# Nanobody variants against a Sel1 repeat-containing protein

The target is a Sel1 repeat-containing protein from Gammaproteobacteria.

Target sequence: MLLNLSRKKSASISLQAAMTLTEWSERTIRRRVADGSLQCVSDNTASNKTLIYLKSIEADLCIPLSADDIELLKAADAGDAPAQTDLALLFLIHGKAKSAAYWLELAAKQNFPDAMHWLGRCYLCGEGFVKDETLALMWIAKAASLGHPVAQAQVEALSRQ

Starting nanobody, numbered sequentially: EVQLVESGGGLVQPGGSLTLSCAASGFTFSKSLMAWYRQAPGKKRELVAGISSRGTTLYMDSVKGRFTISRDNAKNSVYLQMNSLRAEDTAVYYCARYRLVNRDNLLIKISWGQGTLVTVSS

Predicted complex (target, then binder):
Amino acid sequence: MLLNLSRKKSASISLQAAMTLTEWSERTIRRRVADGSLQCVSDNTASNKTLIYLKSIEADLCIPLSADDIELLKAADAGDAPAQTDLALLFLIHGKAKSAAYWLELAAKQNFPDAMHWLGRCYLCGEGFVKDETLALMWIAKAASLGHPVAQAQVEALSRQ
Amino acid sequence: EVQLVESGGGLVQPGGSLTLSCAASGFTFSKSLMAWYRQAPGKKRELVAGISSRGTTLYMDSVKGRFTISRDNAKNSVYLQMNSLRAEDTAVYYCARYRLVNRDNLLIKISWGQGTLVTVSS
Repeated sequence: MLLNLSRKKSASISLQAAMTLTEWSERTIRRRVADGSLQCVSDNTASNKTLIYLKSIEADLCIPLSADDIELLKAADAGDAPAQTDLALLFLIHGKAKSAAYWLELAAKQNFPDAMHWLGRCYLCGEGFVKDETLALMWIAKAASLGHPVAQAQVEALSRQ
Repeated sequence: EVQLVESGGGLVQPGGSLTLSCAASGFTFSKSLMAWYRQAPGKKRELVAGISSRGTTLYMDSVKGRFTISRDNAKNSVYLQMNSLRAEDTAVYYCARYRLVNRDNLLIKISWGQGTLVTVSS
């Protein structure tokens, strides 16, 4: 029950989203589109973005996707920062930290404080990234500046001595 | 003792440029996260930009594309190049050093300099 294709037969996602769901390189996805083993949207007159039909990768998903998860994925791929963060957490609980990092960075770039706080924790522990304590602190500090309550509690300003 | 000494503030016209400097001592500068904050009259002190020990930078949206943070580990100094200045950039600018005090609770404390005043006035 991982994917309901009859309900989502026209669902399409960005090439980058497909990379996170399969753990394939961009080259691999483009090769499989060229040889016909992956289906892309054929009526893309602008040709600026490659869109992959979700059904084309269902056998190769690195995480299970429920019907609710597919709606989350569509919102995340459309740029919704809370959805991107929630999708990243889905990847994290399945041990897919590199895929999670992609979605967290997109949400953090939109100034979503929860994503920044998660990024900070990922850098601190080396999940999806090379461990980097000062970069972790930098993300937590930005989340605090934007009102994240946990991050604010973690950052305590001192008067100059 | 940690010391952060800011300089380079002054009066500038809109569209102008200034470079702020911060000389740091009393800690291992090359391993520290450094940042610039600012405080405008009647407002809370806010983050402007940060730079990791490895040189990765991060900017608040209000200054992105106009301000550049940099560091020189040989001189224990951090800089803020401010271009295309606007009236709303008027503030006291503070150099900041972050310190992880408690790893288990992720408690982070900030040491501040005395600040340097930047006034953007037409």

All structures and binding outcomes here are computed predictions, not measurements.

## 1. S52L

With S52L, the binder is predicted to hold the target far less firmly. Ser52 in CDR2 rests against target Thr134, and with leucine there the complex can no longer be modelled reliably. The site probably lacks room for a large branched side chain, so serine stays.

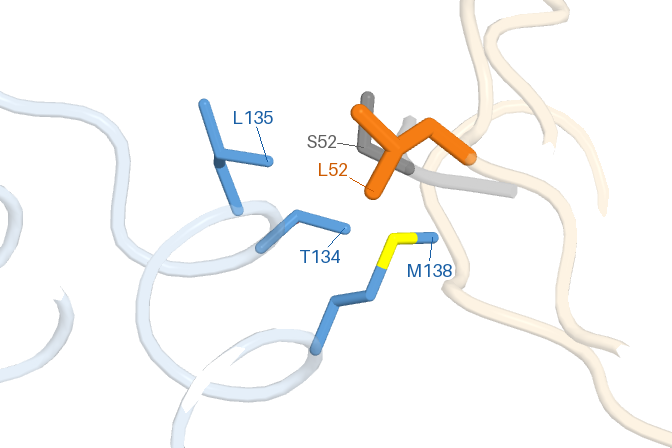
S52L beside target Thr134, Leu135 and Met138, with the old side chain gray, the new one orange and target residues blue. Each close-up shows one of several predicted models, with close polar atoms joined by dashes; the discussion ignores those that don't recur across predictions.

## 2. R99S

Variant R99S is modelled as about equivalent to the starting design. Arg99 in CDR3 only grazes target Leu158, and serine only grazes target Leu137. Neither the length nor the charge of arginine seems important here. The substitution is not kept.

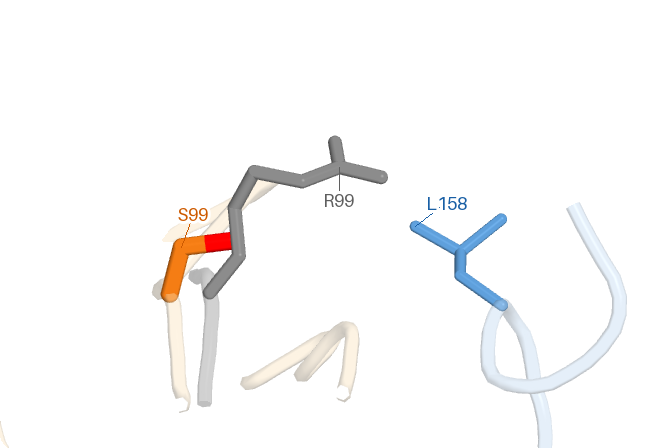
R99S with target Leu158.

## 3. I108V

I108V likely leaves predicted complex formation about the same. Ile108 in CDR3 lies against target Leu137, Ile140 and Val155, and its backbone hydrogen-bonds to that of target Gln154 and Glu156. Valine, a carbon shorter, loses the packing but keeps the backbone pairing, while binder Leu106 picks up target Ile140, perhaps compensating. Isoleucine stays.

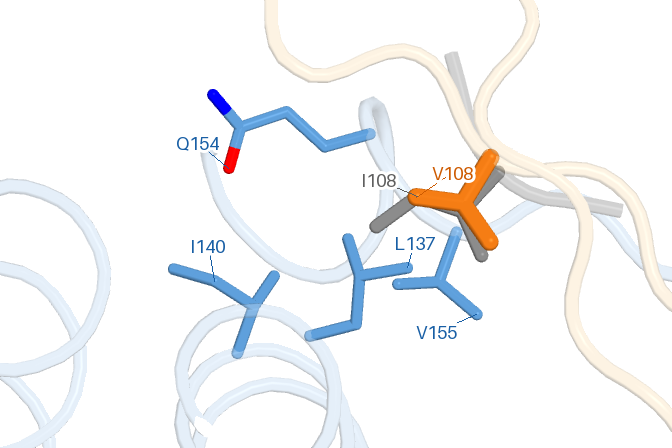
I108V among target Leu137, Ile140, Gln154 and Val155.

## 4. K109Y

Once K109Y is introduced, the computed interaction persists almost unaltered. Lys109 in CDR3 forms a salt bridge with target Glu156 and leans on target Leu158. Tyrosine retains only the leucine contact, suggesting that the salt bridge contributes little net stability. The starting design remains the best design so far.

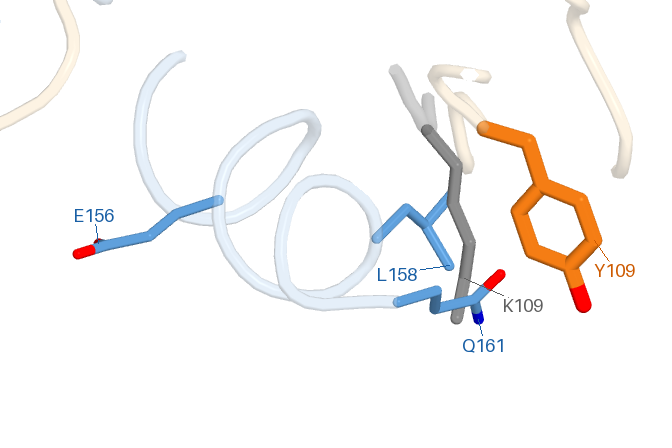
K109Y near target Glu156, Leu158 and Gln161.

## 5. S32F/S53R/L106Q/L107P

The predicted effect of S32F/S53R/L106Q/L107P on binding is strongly unfavorable, and no dependable bound arrangement emerges. Beforehand, Ser53 in CDR2 hydrogen-bonds to target Thr134, and Leu106 in CDR3 sits against target Leu124 and Gln154. Binder Ser32 and Leu107 make only glancing contact.

Arginine could crowd the Thr134 site, glutamine makes a hydrophobic contact polar, and proline could distort CDR3. Their effects cannot be separated, and the whole set is dropped.

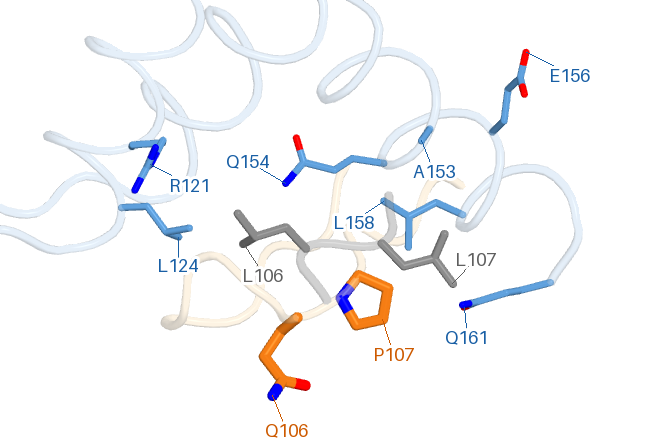
L106Q/L107P with target residues including Arg121, Leu124 and Gln154.

## 6. L33A/L100F/N102S/K109E

For L33A/L100F/N102S/K109E, the prediction is greatly improved binding. In CDR3, Leu100 touches target Glu133 and Leu137, whereas Phe100 reaches target Leu124, Leu137 and Ile140, a hydrophobic patch well suited to an aromatic ring. In CDR1, Ala33 keeps target Thr134 and Met138 but gives up Leu137.

Binder Glu109 loses the lysine's salt bridge to target Glu156 and most of its contact with Leu158, while binder position 102 has no lasting contact either way. Elsewhere, binder Tyr98 gains target Leu137 and Met138, binder Leu58 loses target Lys142, and binder Leu106 loses target Leu124.

The phenylalanine is a plausible contributor, but this variant does not isolate it. All four substitutions carry forward into the best design so far.

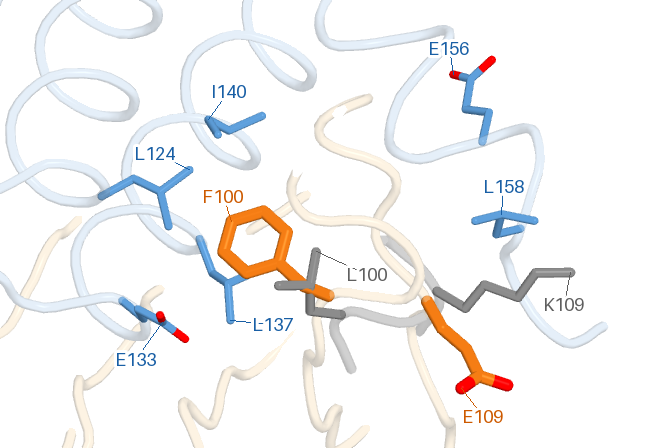
L100F/K109E with target Leu124, Glu133, Leu137, Ile140, Glu156 and Leu158.

## 7. Y98L

With Y98L, the binder is expected to hold the target more firmly. Tyr98 in CDR3 contacts target Leu137, Met138 and Ala141, and leucine keeps only Leu137. Around it, binder Phe100 adds target Ala136, binder Ala33 trades target Met138 for Leu137, and framework Leu47 gains a backbone hydrogen bond to target Ser145.

The smaller side chain may let the surrounding interface settle more comfortably, even though it touches less of the target itself. Y98L joins the best design so far.

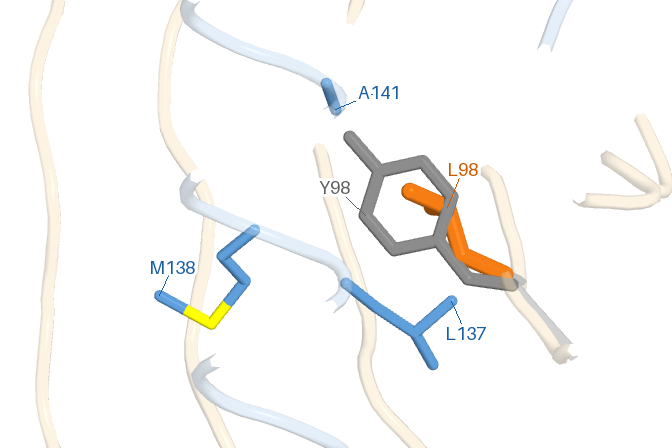
Y98L beside target Leu137, Met138 and Ala141.

## 8. F100V

Variant F100V behaves as a weaker binder in the prediction. Binder Phe100 spans target Leu124, Ala136, Leu137 and Ile140, but valine reaches only Glu133 and Leu137. Binder Leu106 also loses target Arg121. Since valine is hydrophobic too, this single substitution suggests that the patch calls for size and reach as well. Phenylalanine stays.

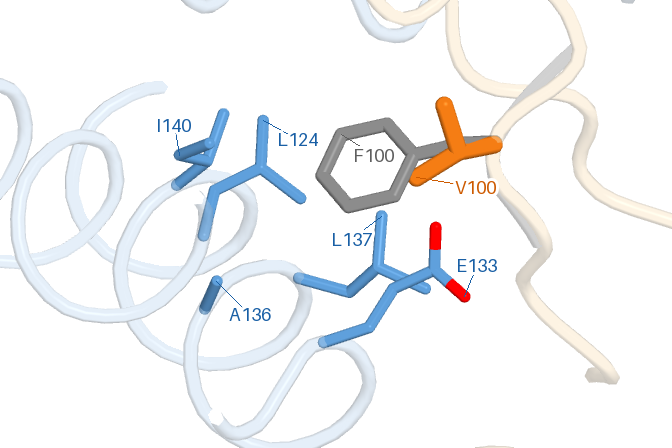
F100V with target Leu124, Glu133, Ala136, Leu137 and Ile140.

## 9. L58Y

L58Y is predicted to strongly disfavor complex formation. In the best design so far, Leu58 in CDR2 nestles against target Met138, Trp139 and Lys142. Tyrosine loses Trp139 and adds a hydrogen bond to the Met138 backbone. Binder Leu47 swaps its hydrogen bond to target Ser145 for packing, binder Arg54 gains a salt bridge to target Asp132, and binder Glu109 meets target Leu158.

The added contacts do not rescue the variant, perhaps because the rigid ring fits poorly beside the tryptophan. Leucine stays.

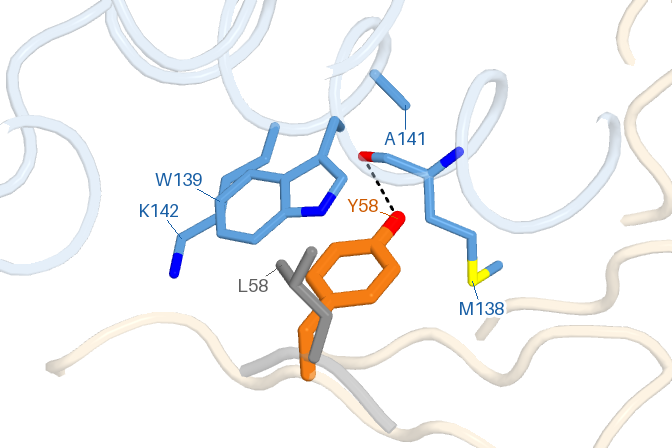
L58Y beside target Met138, Trp139, Ala141 and Lys142.

## 10. K31N

Once K31N is introduced, the modelled interaction stays much as it was. Lysine and asparagine at this CDR1 position both just brush target Thr134, consistent with a peripheral site where charge matters little. The substitution is not carried forward.

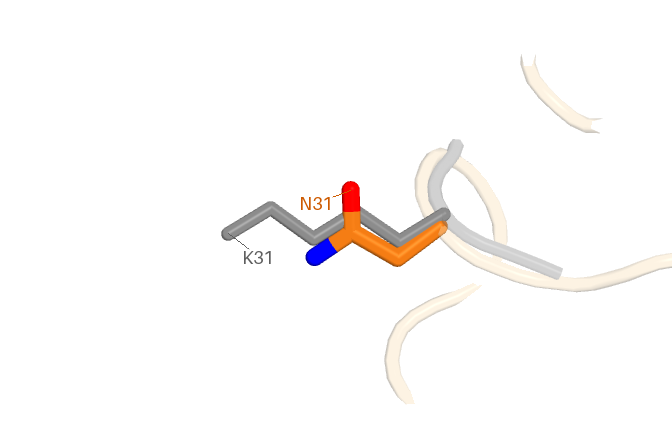
K31N, with no target residue close enough to draw.

## 11. S53T/T57I/L106T/I110Q

The computed effect of S53T/T57I/L106T/I110Q on binding is unfavorable. In CDR2, Thr53 preserves the hydrogen bonds to target Thr134, and position 57 remains at the fringe of target Met138. In CDR3, Thr106 replaces leucine's packing against target Arg121, Ile140 and Gln154 with a backbone hydrogen bond to Gln154. Binder Gln110 still meets target Val155 and adds backbone pairing with Leu158, but brings a polar amide to a hydrophobic neighbor.

Binder Leu98, Phe100 and Arg103 also lose some packing, although new contacts appear elsewhere. Poorer hydrophobic coverage may explain the decline, with no single substitution clearly responsible. None is kept.

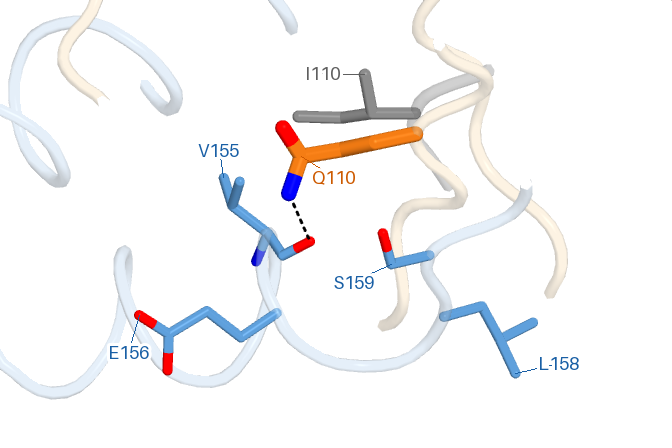
I110Q near target Val155, Glu156, Leu158 and Ser159.

## 12. Y59Q/R99L/N105D/I108Y

For Y59Q/R99L/N105D/I108Y, the prediction is impaired binding. Gln59 in CDR2 and Asp105 in CDR3 retain the backbone hydrogen bonds to target Lys142 and Gln154, respectively, and binder position 99 still hardly reaches target Leu137. Binder Tyr108 keeps the isoleucine's contacts and adds target Ala141.

The contacts do not explain this result. The set is discarded.

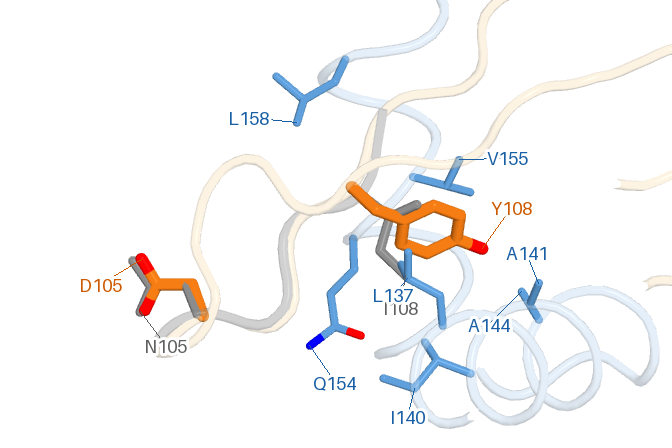
I108Y/N105D with target residues including Leu137, Ile140, Ala141, Gln154 and Val155.

## 13. R54Y/L58I/F100Y/L106I

With R54Y/L58I/F100Y/L106I, the binder is modelled as holding the target less firmly. In CDR2, Tyr54 settles against target Asp132, which arginine only skims, and Ile58 adds target Leu135 to the leucine's contacts.

In CDR3, Tyr100 hydrogen-bonds to the backbone of target Glu133 and Leu137 but loses Ala136 and Ile140. Binder Ile106 exchanges target Arg121 and Ile140 for Leu124, which binder Arg103 no longer touches. Reduced coverage of target Ile140 could be the cost, though any of the substitutions may contribute. None carries forward.

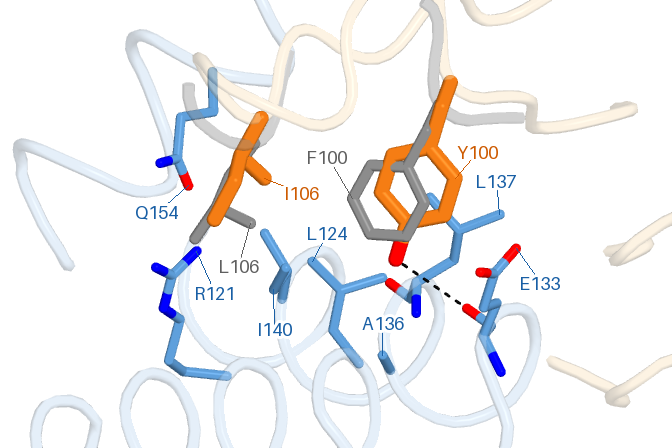
F100Y/L106I with target residues including Arg121, Leu124, Glu133 and Ile140.

## 14. F100W

Variant F100W is predicted to bind about as well as the best design so far. Tryptophan in this CDR3 position covers target Leu124, Ala136, Leu137 and Ile140, as phenylalanine does, and adds a hydrogen bond to the backbone of target Glu133. Binder Ala33 loses target Leu137. Covering the patch appears to be what matters, and the extra bond brings no clear net gain. Phenylalanine stays.

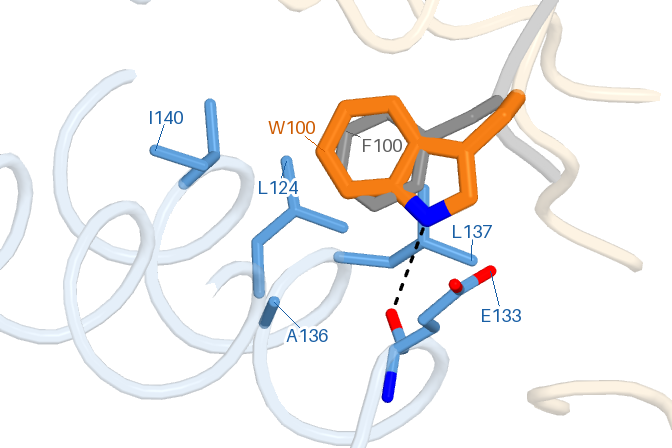
F100W among target Leu124, Glu133, Ala136, Leu137 and Ile140.

## 15. A33D/T56K/R103E/L106G

A33D/T56K/R103E/L106G is expected to disfavor complex formation severely. The binder cannot be placed with confidence, so only the old contacts offer clues.

Asp33 puts a charge where the CDR1 alanine meets target Thr134 and Leu137, and Lys56 adds another where the CDR2 threonine meets target Leu135. In CDR3, R103E turns a salt bridge with target Glu133 into possible repulsion, while L106G removes the side chain lying against target Arg121, Ile140 and Gln154. Any of these could hurt, and all are dropped.

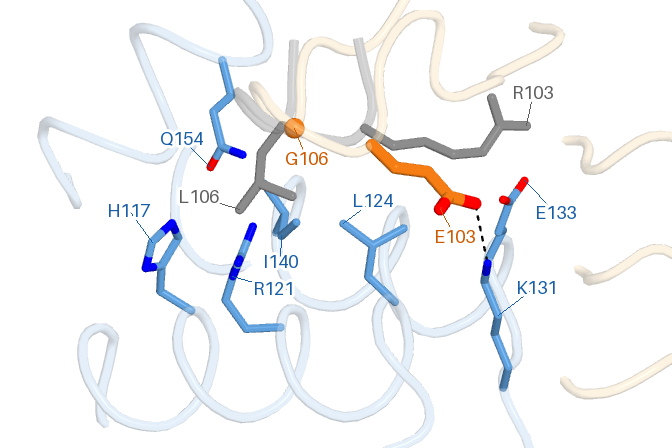
R103E/L106G with target residues including Arg121, Leu124, Glu133, Ile140 and Gln154.

## 16. I108V

Once I108V is introduced into the best design so far, the predicted interaction is essentially unchanged. The CDR3 valine loses target Ile140 but keeps Leu137, Val155 and the backbone pairing with Gln154. As in the starting design, slight shortening seems tolerable here. Isoleucine is retained.

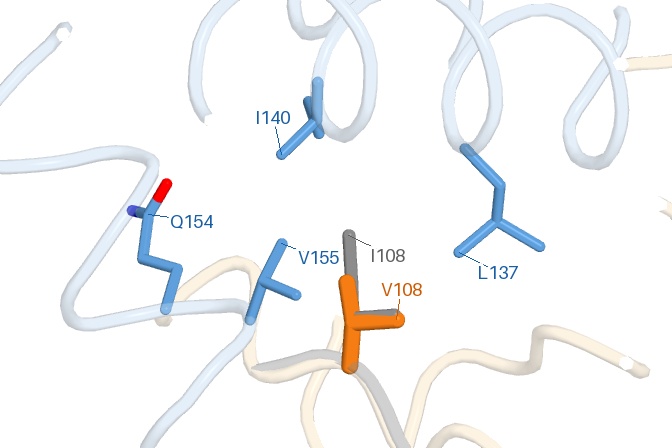
I108V beside target Leu137, Ile140, Gln154 and Val155.

## 17. K31Y

The computed effect of K31Y on binding is about neutral. Like lysine, tyrosine at this CDR1 position scarcely reaches target Thr134, so its ring apparently finds little to bury against. Lysine stays.

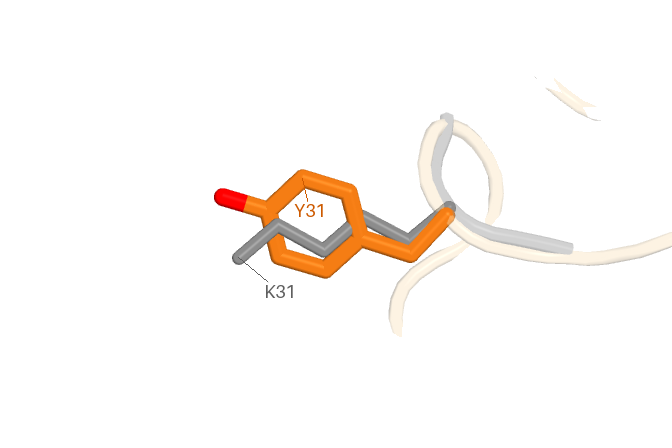
K31Y, with no target residue near enough to show.

## What the predictions favor

The best design overall is variant 7, which carries L33A/Y98L/L100F/N102S/K109E relative to the start. It is predicted to bind far better than the starting nanobody, with a confidently modelled interface.

Final sequence: EVQLVESGGGLVQPGGSLTLSCAASGFTFSKSAMAWYRQAPGKKRELVAGISSRGTTLYMDSVKGRFTISRDNAKNSVYLQMNSLRAEDTAVYYCARLRFVSRDNLLIEISWGQGTLVTVSS

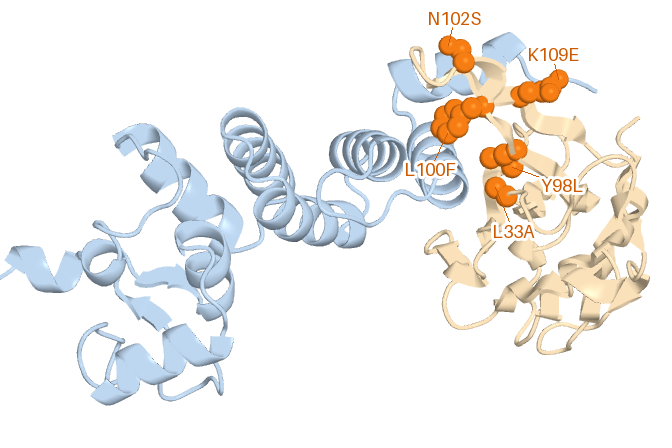
The final complex, with the target pale blue, the binder pale orange and side chains that differ from the start as orange spheres.

The predictions favor a CDR3 that covers the hydrophobic helical surface around target Leu124, Leu137, Ile140 and Val155. Binder position 100 does best with phenylalanine or tryptophan, whereas position 98 prefers leucine to tyrosine. Isoleucine and valine both serve at 108. Binder Leu106, Ile110 and Arg103, the last paired with target Glu133, look worth keeping, although they change only in combined variants. Backbone pairing with target Gln154 and Arg160 supports this loop.

In the other loops, the favored design has small residues facing target Thr134: Ala33, Ser52 and the hydrogen-bonding Ser53, of which only Ser52 is tested alone. Binder Leu58 supplies an aliphatic fit against target Met138, Trp139 and Lys142, and framework Leu47 and Met60 extend the contact along that helix. Binder positions 31, 99 and 109 tolerate the single substitutions tried.

The predictions argue against leucine at binder position 52, tyrosine at 58 and a short side chain at 100. More tentatively, they disfavor charged or polar replacements at hydrophobic contacts. An added hydrogen bond or salt bridge does not reliably improve predicted binding to this target, where side-chain size and fit appear to matter more.